# Substitutions in a minibinder against a Neisseria adhesin

A glycine, the first of two consecutive glycines in a loop of the Neisseria adhesin, marked this site. With no side chain, it offered its backbone to a helical minibinder of 94 residues.

Target sequence: MIAACATHIPASGFYADESYAKRSEGYDWVGIDIAQIDREHYRVTVNSRSDTNRPTCSGNFTARVVGRDTLQVDSEQGPFQLVFGKDSLTIDSEEDDRILYYFCRGGASLIGEYHKFR

Starting binder sequence: HDDDDDDDDESKELNELFERIRLFFDIFLERLSEILRKIEKKLLKYLKEENGVSEEEVKKLRKKFKFALRKIQKKIRNLFNKFMRKLQQEIRSQ

Folding the sequences together gives this model.
Amino acid sequence: MIAACATHIPASGFYADESYAKRSEGYDWVGIDIAQIDREHYRVTVNSRSDTNRPTCSGNFTARVVGRDTLQVDSEQGPFQLVFGKDSLTIDSEEDDRILYYFCRGGASLIGEYHKFR
Amino acid sequence: HDDDDDDDDESKELNELFERIRLFFDIFLERLSEILRKIEKKLLKYLKEENGVSEEEVKKLRKKFKFALRKIQKKIRNLFNKFMRKLQQEIRSQ
Repeated sequence: MIAACATHIPASGFYADESYAKRSEGYDWVGIDIAQIDREHYRVTVNSRSDTNRPTCSGNFTARVVGRDTLQVDSEQGPFQLVFGKDSLTIDSEEDDRILYYFCRGGASLIGEYHKFR
Repeated sequence: HDDDDDDDDESKELNELFERIRLFFDIFLERLSEILRKIEKKLLKYLKEENGVSEEEVKKLRKKFKFALRKIQKKIRNLFNKFMRKLQQEIRSQ
């Protein structure tokens, strides 16, 4: 099967925004964990700085492979995609980006590029 | 028995004050984000209608604006967090 045999999506990984490198200084960061469940599905977990009472962004999703470099999350709040590059992933939505703010607080969003740390 | 230690009550009250301040800041930052998104929409509309920017270029610019707004929001939040840490340190050293 083309998606399962030829994907450019790692079987597992942790991707985070640029603030992650300064997390020991208290910088607010968002990270994306992926772990393959089977040929066409991934567990996608959104984590953020955990040393406060209220995480900036959070979520735990099942995503499906919809392309060689693309996972789609079909959440109850609507769909969004993770698009993978060499050592990065990007989250955006062309039509309705309200869902990308839903899982975050204080005007934060999932929109942006995340760089691989593992 | 009546001398149960209350030393951490002042620390608990101070932590609750800081948490309320953080909540107010979240509300403020959410409002600021709404304003910035409104500015983005007006700018993109202007570029499309007044400068003849193609649909494809509008899509690319929208993506760049979204990413920049996310970075701005995160920078402001990080500045606030640094301020709060310093404020907490100064008060607790009293």

Both binder helices met that glycine, Gly106. Helix 2 also reached the target's Ile111 and the acidic Asp17, Asp28, Asp92 and Asp97. All structures and binding outcomes here were computed, and none was measured. Every substitution was made in the binder, starting from the running best.

## Trial 1

Leu29Ser + Glu30Ser + Arg37Ser was predicted to leave the complex about as stable as the starting design, which remained the running best. In helix 1, both Ser29 and Ser30 hydrogen-bonded to the backbone of target Gly106, while Ser37 lost the arginine's packing on target Tyr101. Gains and losses may have cancelled.

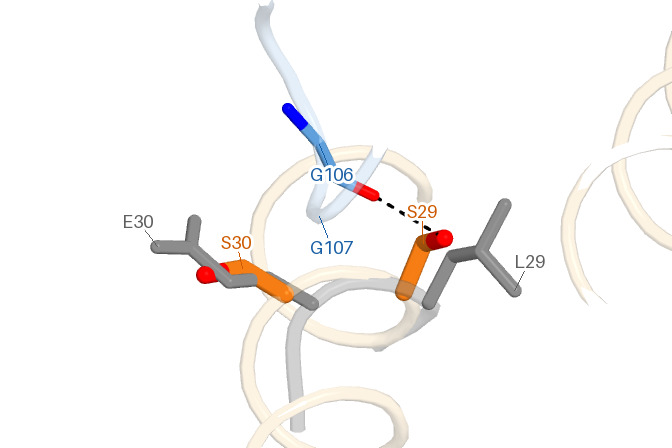
Glu30Ser and Leu29Ser beside target Gly106 and Gly107, with old side chains gray, new ones orange and target residues blue. Here and below, any dashes link polar atoms that lie close in one sampled model; a bond that most other predictions lack is treated as absent in the text.

## Trial 2

The Lys66Leu + Asn81Leu variant outperformed the running best in predicted binding and replaced it. In helix 2, Leu66 kept the lysine's packing on target Ile111 but gave up its salt bridges to Asp92 and Asp97. Binder Arg62 picked up target Asp92 and the Ser93 backbone. Leu81, like the asparagine, only grazed the target. Leucine plausibly suited the nonpolar Ile111, though neither substitution was tried alone.

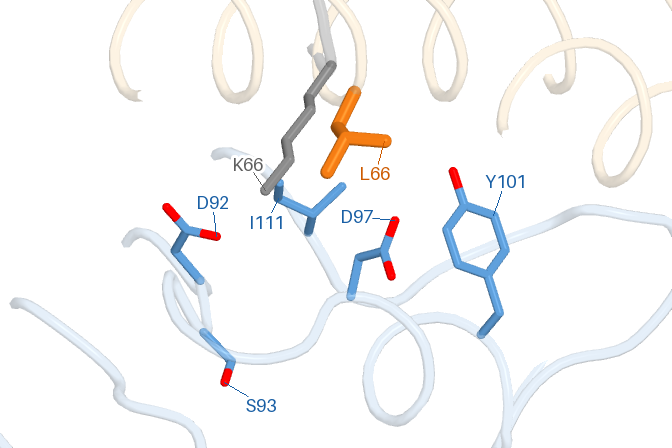
Lys66Leu with target Asp92, Ser93, Asp97, Tyr101 and Ile111.

## Trial 3

Arg62Glu + Leu66Arg + Arg70Leu seemed to diminish predicted affinity and was dropped. Arg66 bridged target Asp92 and Asp97, but Glu62, now matching their charge, lost its hold. Leu70 packed on target Tyr101, Ser109 and Ile111, giving up the arginine's salt bridge to Asp17 and hydrogen bonds to Ser109, Ile111 and Tyr114. These polar losses probably outweighed the gains.

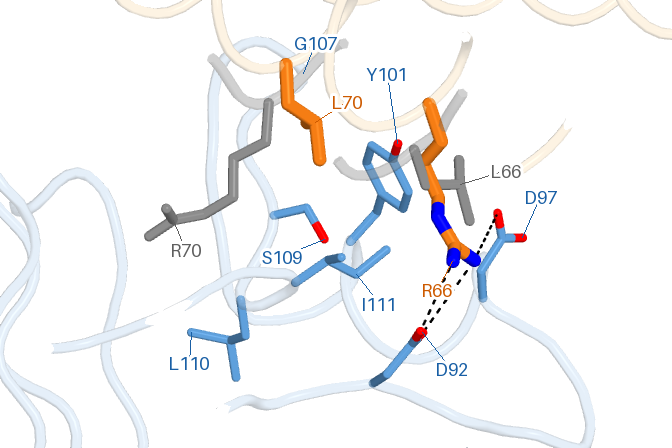
Arg70Leu and Leu66Arg with target Asp92, Asp97, Tyr101, Ser109 and Ile111.

## Trial 4

Leu29Ala + Lys41Asp + Leu79Lys left the computed stability of the complex essentially unchanged and was not kept. Ala29 still rested on target Gly106, and position 79 had no steady contact either way. Asp41 lost the lysine's salt bridge to target Asp97, and binder Arg62 left Asp92. A new bridge from binder Asp26 to target Arg54 may have compensated.

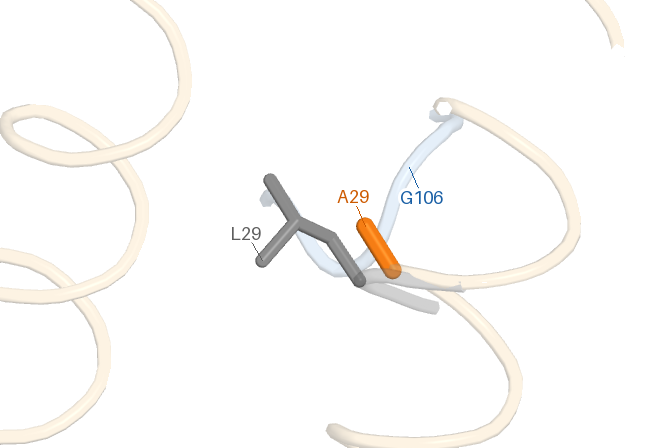
Leu29Ala beside target Gly106.

## Trial 5

The Glu19Gln + Lys63Glu + Gln73Arg variant was predicted to bind less well than the running best, which stood. Arg73 preserved the glutamine's contacts with target Gly106, Gly107 and Ala108 and added a salt bridge to Asp28. Position 19 stayed out of contact. The contacts did not explain the decline, although Glu63 reversed a charge that had lain near target Asp92.

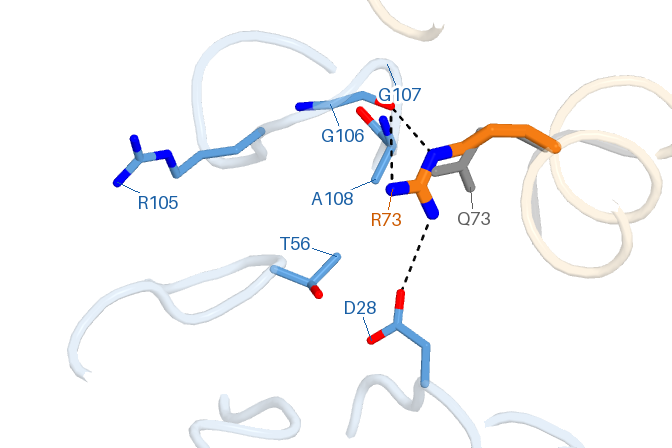
Gln73Arg with target Asp28, Gly106, Gly107 and Ala108.

## Trial 6

Phe67Arg + Gln73His + Lys74Met appeared to leave modelled affinity intact, and the running best stayed. His73 reproduced the glutamine's hydrogen bond to the target's Gly106 backbone. Arg67 traded packing on target Thr90, Ile111 and Gly112 for a salt bridge to Asp92, while Met74 lost the lysine's bridge to Asp17. The changes may have offset each other.

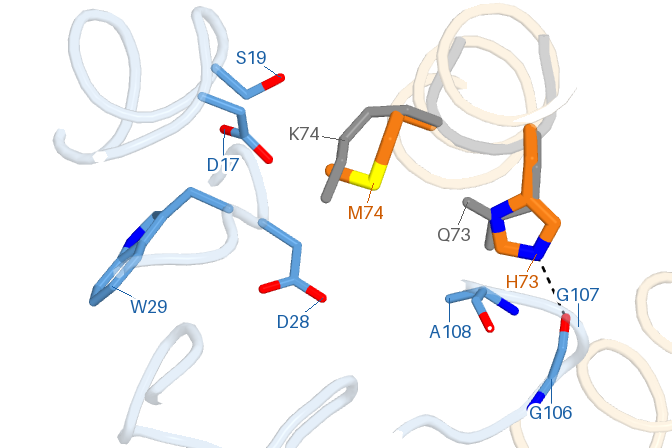
Gln73His and Lys74Met with target Asp17, Ser19, Asp28, Gly106 and Gly107.

## Trial 7

Asp26Phe + Lys41Asp destabilized the predicted complex and was discarded. The aspartate at 26 had packed on target Gly106, whereas the ring only brushed Gly106 and Thr56. Asp41 again lost the bridge to target Asp97. Since Lys41Asp had been tolerated in trial 4, Asp26Phe was the likelier cause, though the accompanying substitutions differed.

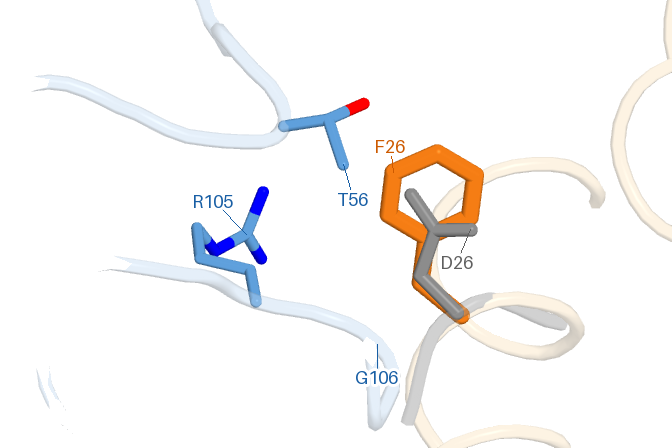
Asp26Phe with target Thr56, Arg105 and Gly106.

## Trial 8

The Arg22Lys + Arg37Ser + Lys82Tyr variant fell short of the running best in computed binding and was set aside. Lys22 gained packing on target Asp51, Tyr82 lost a faint touch on Tyr27, and Ser37 no longer reached Tyr101. That last loss may have mattered here, without the new Gly106 hydrogen bonds that accompanied it in trial 1.

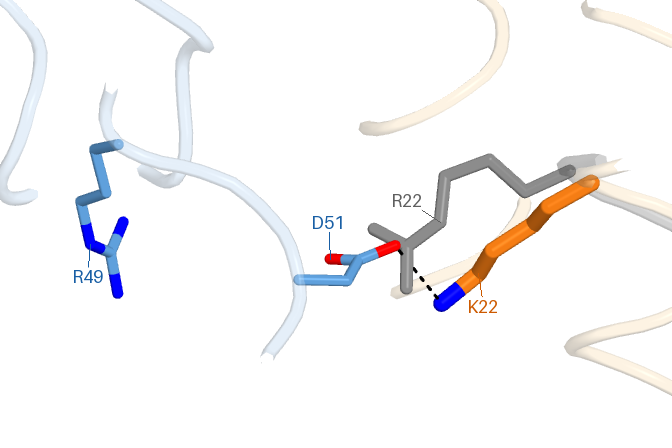
Arg22Lys with target Arg49 and Asp51.

## Trial 9

Glu30Arg + Phe67Gln + Arg70Tyr sharply diminished predicted affinity and was rejected. No reliable bound arrangement emerged, so new contacts could not be read. The original residues had packed on target Gly106, covered Thr90, Ile111 and Gly112, and bridged Asp17, respectively. Disturbing all these together may have been too much.

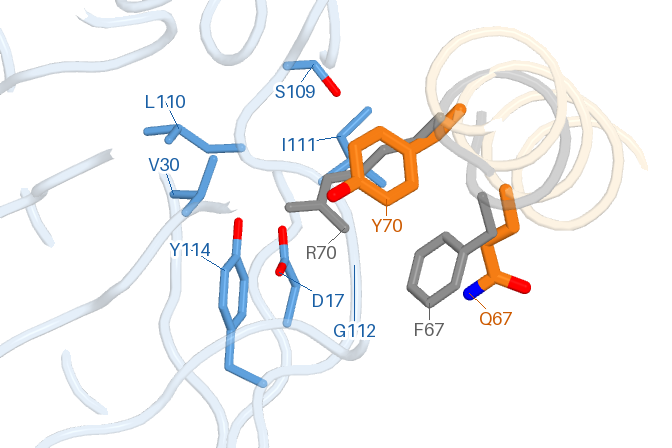
Arg70Tyr and Phe67Gln with target Asp17, Ser109, Ile111, Gly112 and Tyr114.

## Trial 10

Arg37Val + Arg70Thr + Gln73Val made the modelled complex less stable and was not retained. Val37 lost target Tyr101. Thr70 hydrogen-bonded to target Tyr101 and Ser109 but no longer bridged Asp17. Val73 touched target Gly107, yet its side chain could not replace the glutamine's hydrogen bond to Gly106. Shorter side chains apparently lacked the reach or polarity needed.

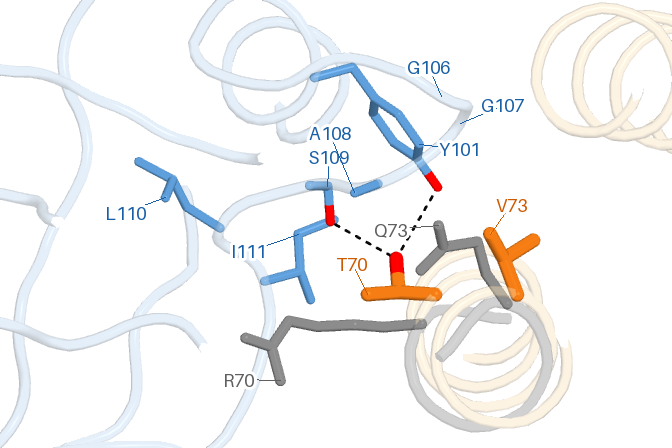
Arg70Thr and Gln73Val with target Tyr101, Gly106, Gly107, Ser109 and Ile111.

## Trial 11

The Glu19Arg + Leu66Glu + Phe67Met variant underperformed the running best in predicted binding and was dropped. Glu66 kept target Ile111 and hydrogen-bonded to Tyr101, but brought a negative charge close to Asp97, a plausible penalty. Met67 retained only Gly112 among the phenylalanine's target partners, and Arg19 merely skimmed target Asn53.

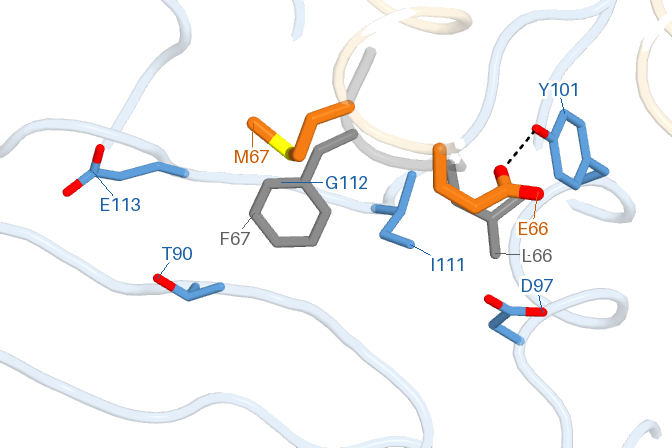
Leu66Glu and Phe67Met with target Thr90, Asp97, Tyr101, Ile111 and Gly112.

## Trial 12

Asp26Tyr + Arg62Ile + Asn78Ala seemed to reduce computed affinity greatly and was discarded. The binder could not be placed with confidence. Asp26 had rested on target Gly106, Arg62 had bridged Asp92, and Asn78 had hydrogen-bonded to Ser19 and the Asp28 backbone. Isoleucine and alanine side chains cannot make such polar bonds, but the blame could not be divided.

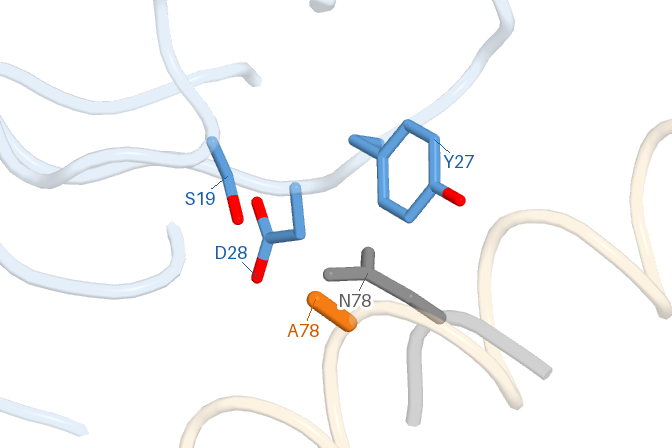
Asn78Ala with target Ser19, Tyr27 and Asp28.

## Trial 13

Leu29Met + Glu30Asp + Ser33Val stabilized the predicted complex, and this variant became the running best. Met29 packed on target Gly106 as leucine had. Asp30 added hydrogen bonds to the Gly106 and Gly107 backbone, and Val33 packed on target Tyr101 and Gly107, which serine had scarcely reached. Binder Arg37 also gained a bridge to target Asp97. Together these probably fitted helix 1 more closely to the loop.

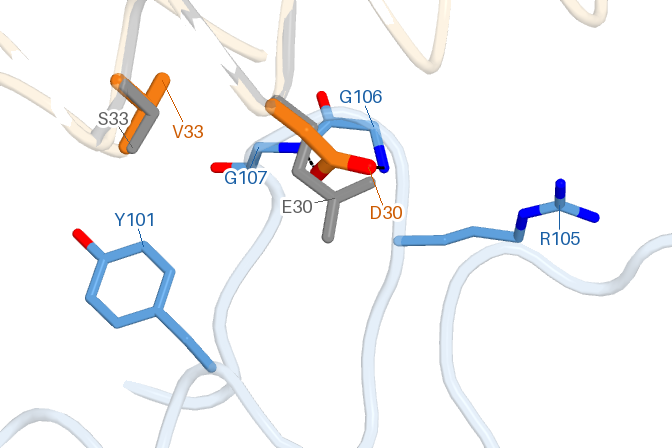
Glu30Asp and Ser33Val with target Tyr101, Arg105, Gly106 and Gly107.

## Trial 14

The Leu23Asp + Asp26Phe + Arg37Met variant trailed the running best in modelled binding and was not kept. Asp23 replaced packing on target Arg54 with salt bridges to Arg54 and Arg105, and Phe26 spread over Thr56, Arg105 and Gly106. However, Met37 kept target Tyr101 without bridging Asp97, and binder Gln73 lost its Gly106 hydrogen bond. The ring may have disturbed the loop contacts.

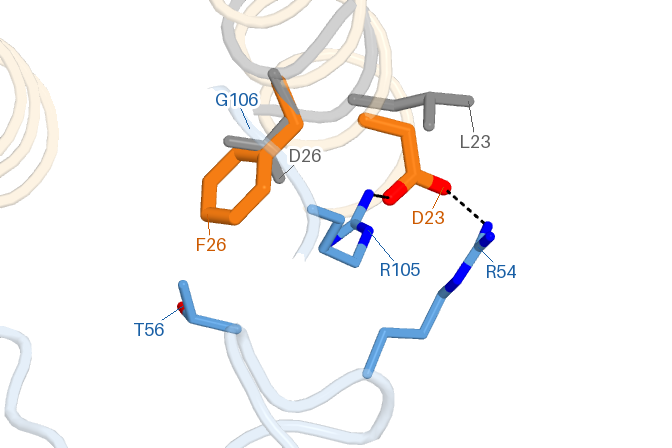
Asp26Phe and Leu23Asp with target Arg54, Thr56, Arg105 and Gly106.

## Trial 15

Leu23Asp + Asp26Phe + Ile27Ala appeared to lower predicted affinity and was set aside. Asp23 now hardly reached target Arg54, Phe26 packed on Arg105 and Gly106, and position 27 made no steady contact. Binder Gln73 again lost its bond to target Gly106. With Arg37 intact, suspicion fell on the substitutions shared with trial 14.

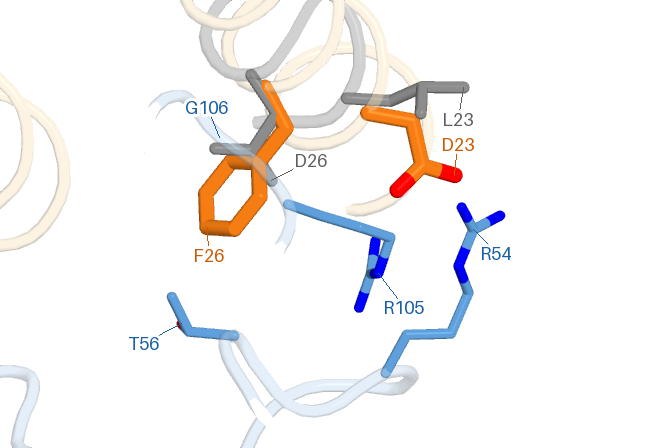
Asp26Phe and Leu23Asp beside target Arg54, Thr56, Arg105 and Gly106.

## Trial 16

Asp26Tyr + Arg37Ile + Lys59His strongly destabilized the computed complex and was rejected. Tyr26 hydrogen-bonded to target Thr56 and packed on Arg105 and Gly106. Ile37 held target Tyr101 but lost the Asp97 bridge, and His59 lost the lysine's bridge to Glu94. Binder Lys41 also left target Asp97. Weaker charge pairing may have compounded the effect of a ring at 26.

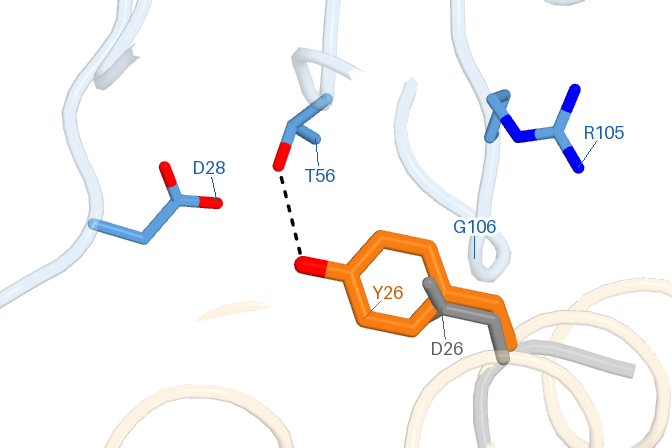
Asp26Tyr with target Asp28, Thr56, Arg105 and Gly106.

## Trial 17

The Arg22Glu + Glu40Lys + Phe67Leu variant surpassed the running best in predicted binding and took its place. Glu40 had sat close to the like-charged target Asp97, whereas Lys40 formed a salt bridge with it. Binder Arg62 also bridged Asp97, while Arg37 and Lys41 stopped doing so. Leu67 kept only target Ile111, and position 22 stayed out of contact. Relieved repulsion was a plausible explanation, though it was not isolated.

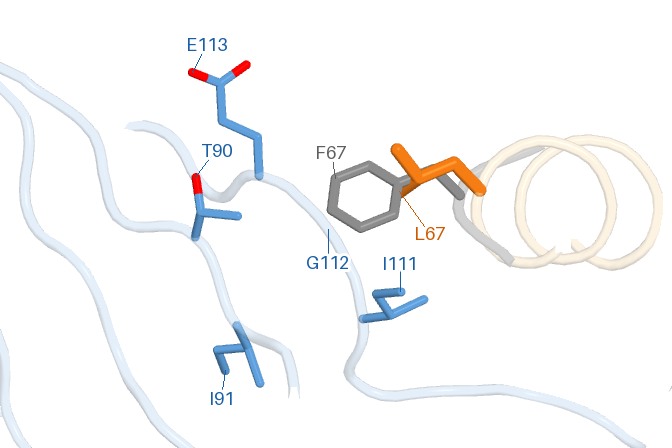
Phe67Leu with target Thr90, Ile111 and Gly112.

## The final design and what the target favored

The best design overall carried Arg22Glu + Leu29Met + Glu30Asp + Ser33Val + Glu40Lys + Lys66Leu + Phe67Leu + Asn81Leu. It had a confidently modelled interface and was predicted to bind far better than the start.

Final binder sequence: HDDDDDDDDESKELNELFERIELFFDIFMDRLVEILRKIKKKLLKYLKEENGVSEEEVKKLRKKFLLALRKIQKKIRNLFLKFMRKLQQEIRSQ

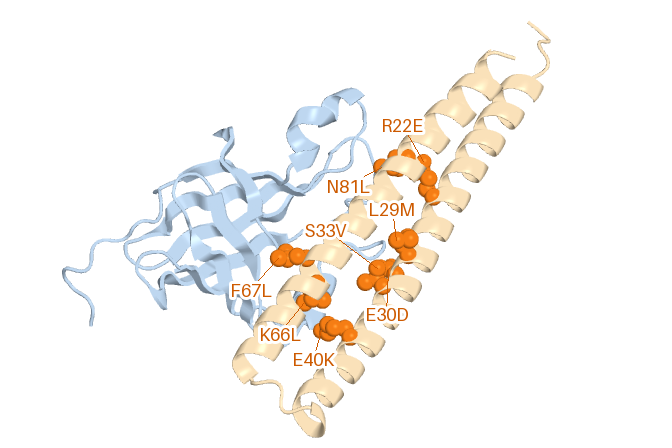
The whole final complex, with the target pale blue, the binder pale orange and side chains that differ from the start as orange spheres.

Because substitutions always came in groups, single-position preferences remained inferences. At the target's glycine loop, the predictions favored compact binder residues: Asp26 near Arg105, Asp30 bonding to the backbone, and Val33 against Tyr101 and Gly107. Position 73 suited a hydrogen-bond donor such as glutamine or histidine, while position 29 tolerated several sizes.

Around target Ile111, they favored binder leucines at 66 and 67, flanked by positive charge: Arg37, Lys40 and Arg62 toward target Asp97 and Asp92, and Arg70 toward Asp17. Binder Lys74, Arg77, Asn78 and Arg85 completed the interface at target Asp17, Asp28 and the neighboring loop, though their individual importance was unresolved.

The predictions argued against aromatic rings at binder position 26, acidic side chains at 40, 62 or 66 beside the target's aspartates, and replacing Arg70 with an uncharged residue.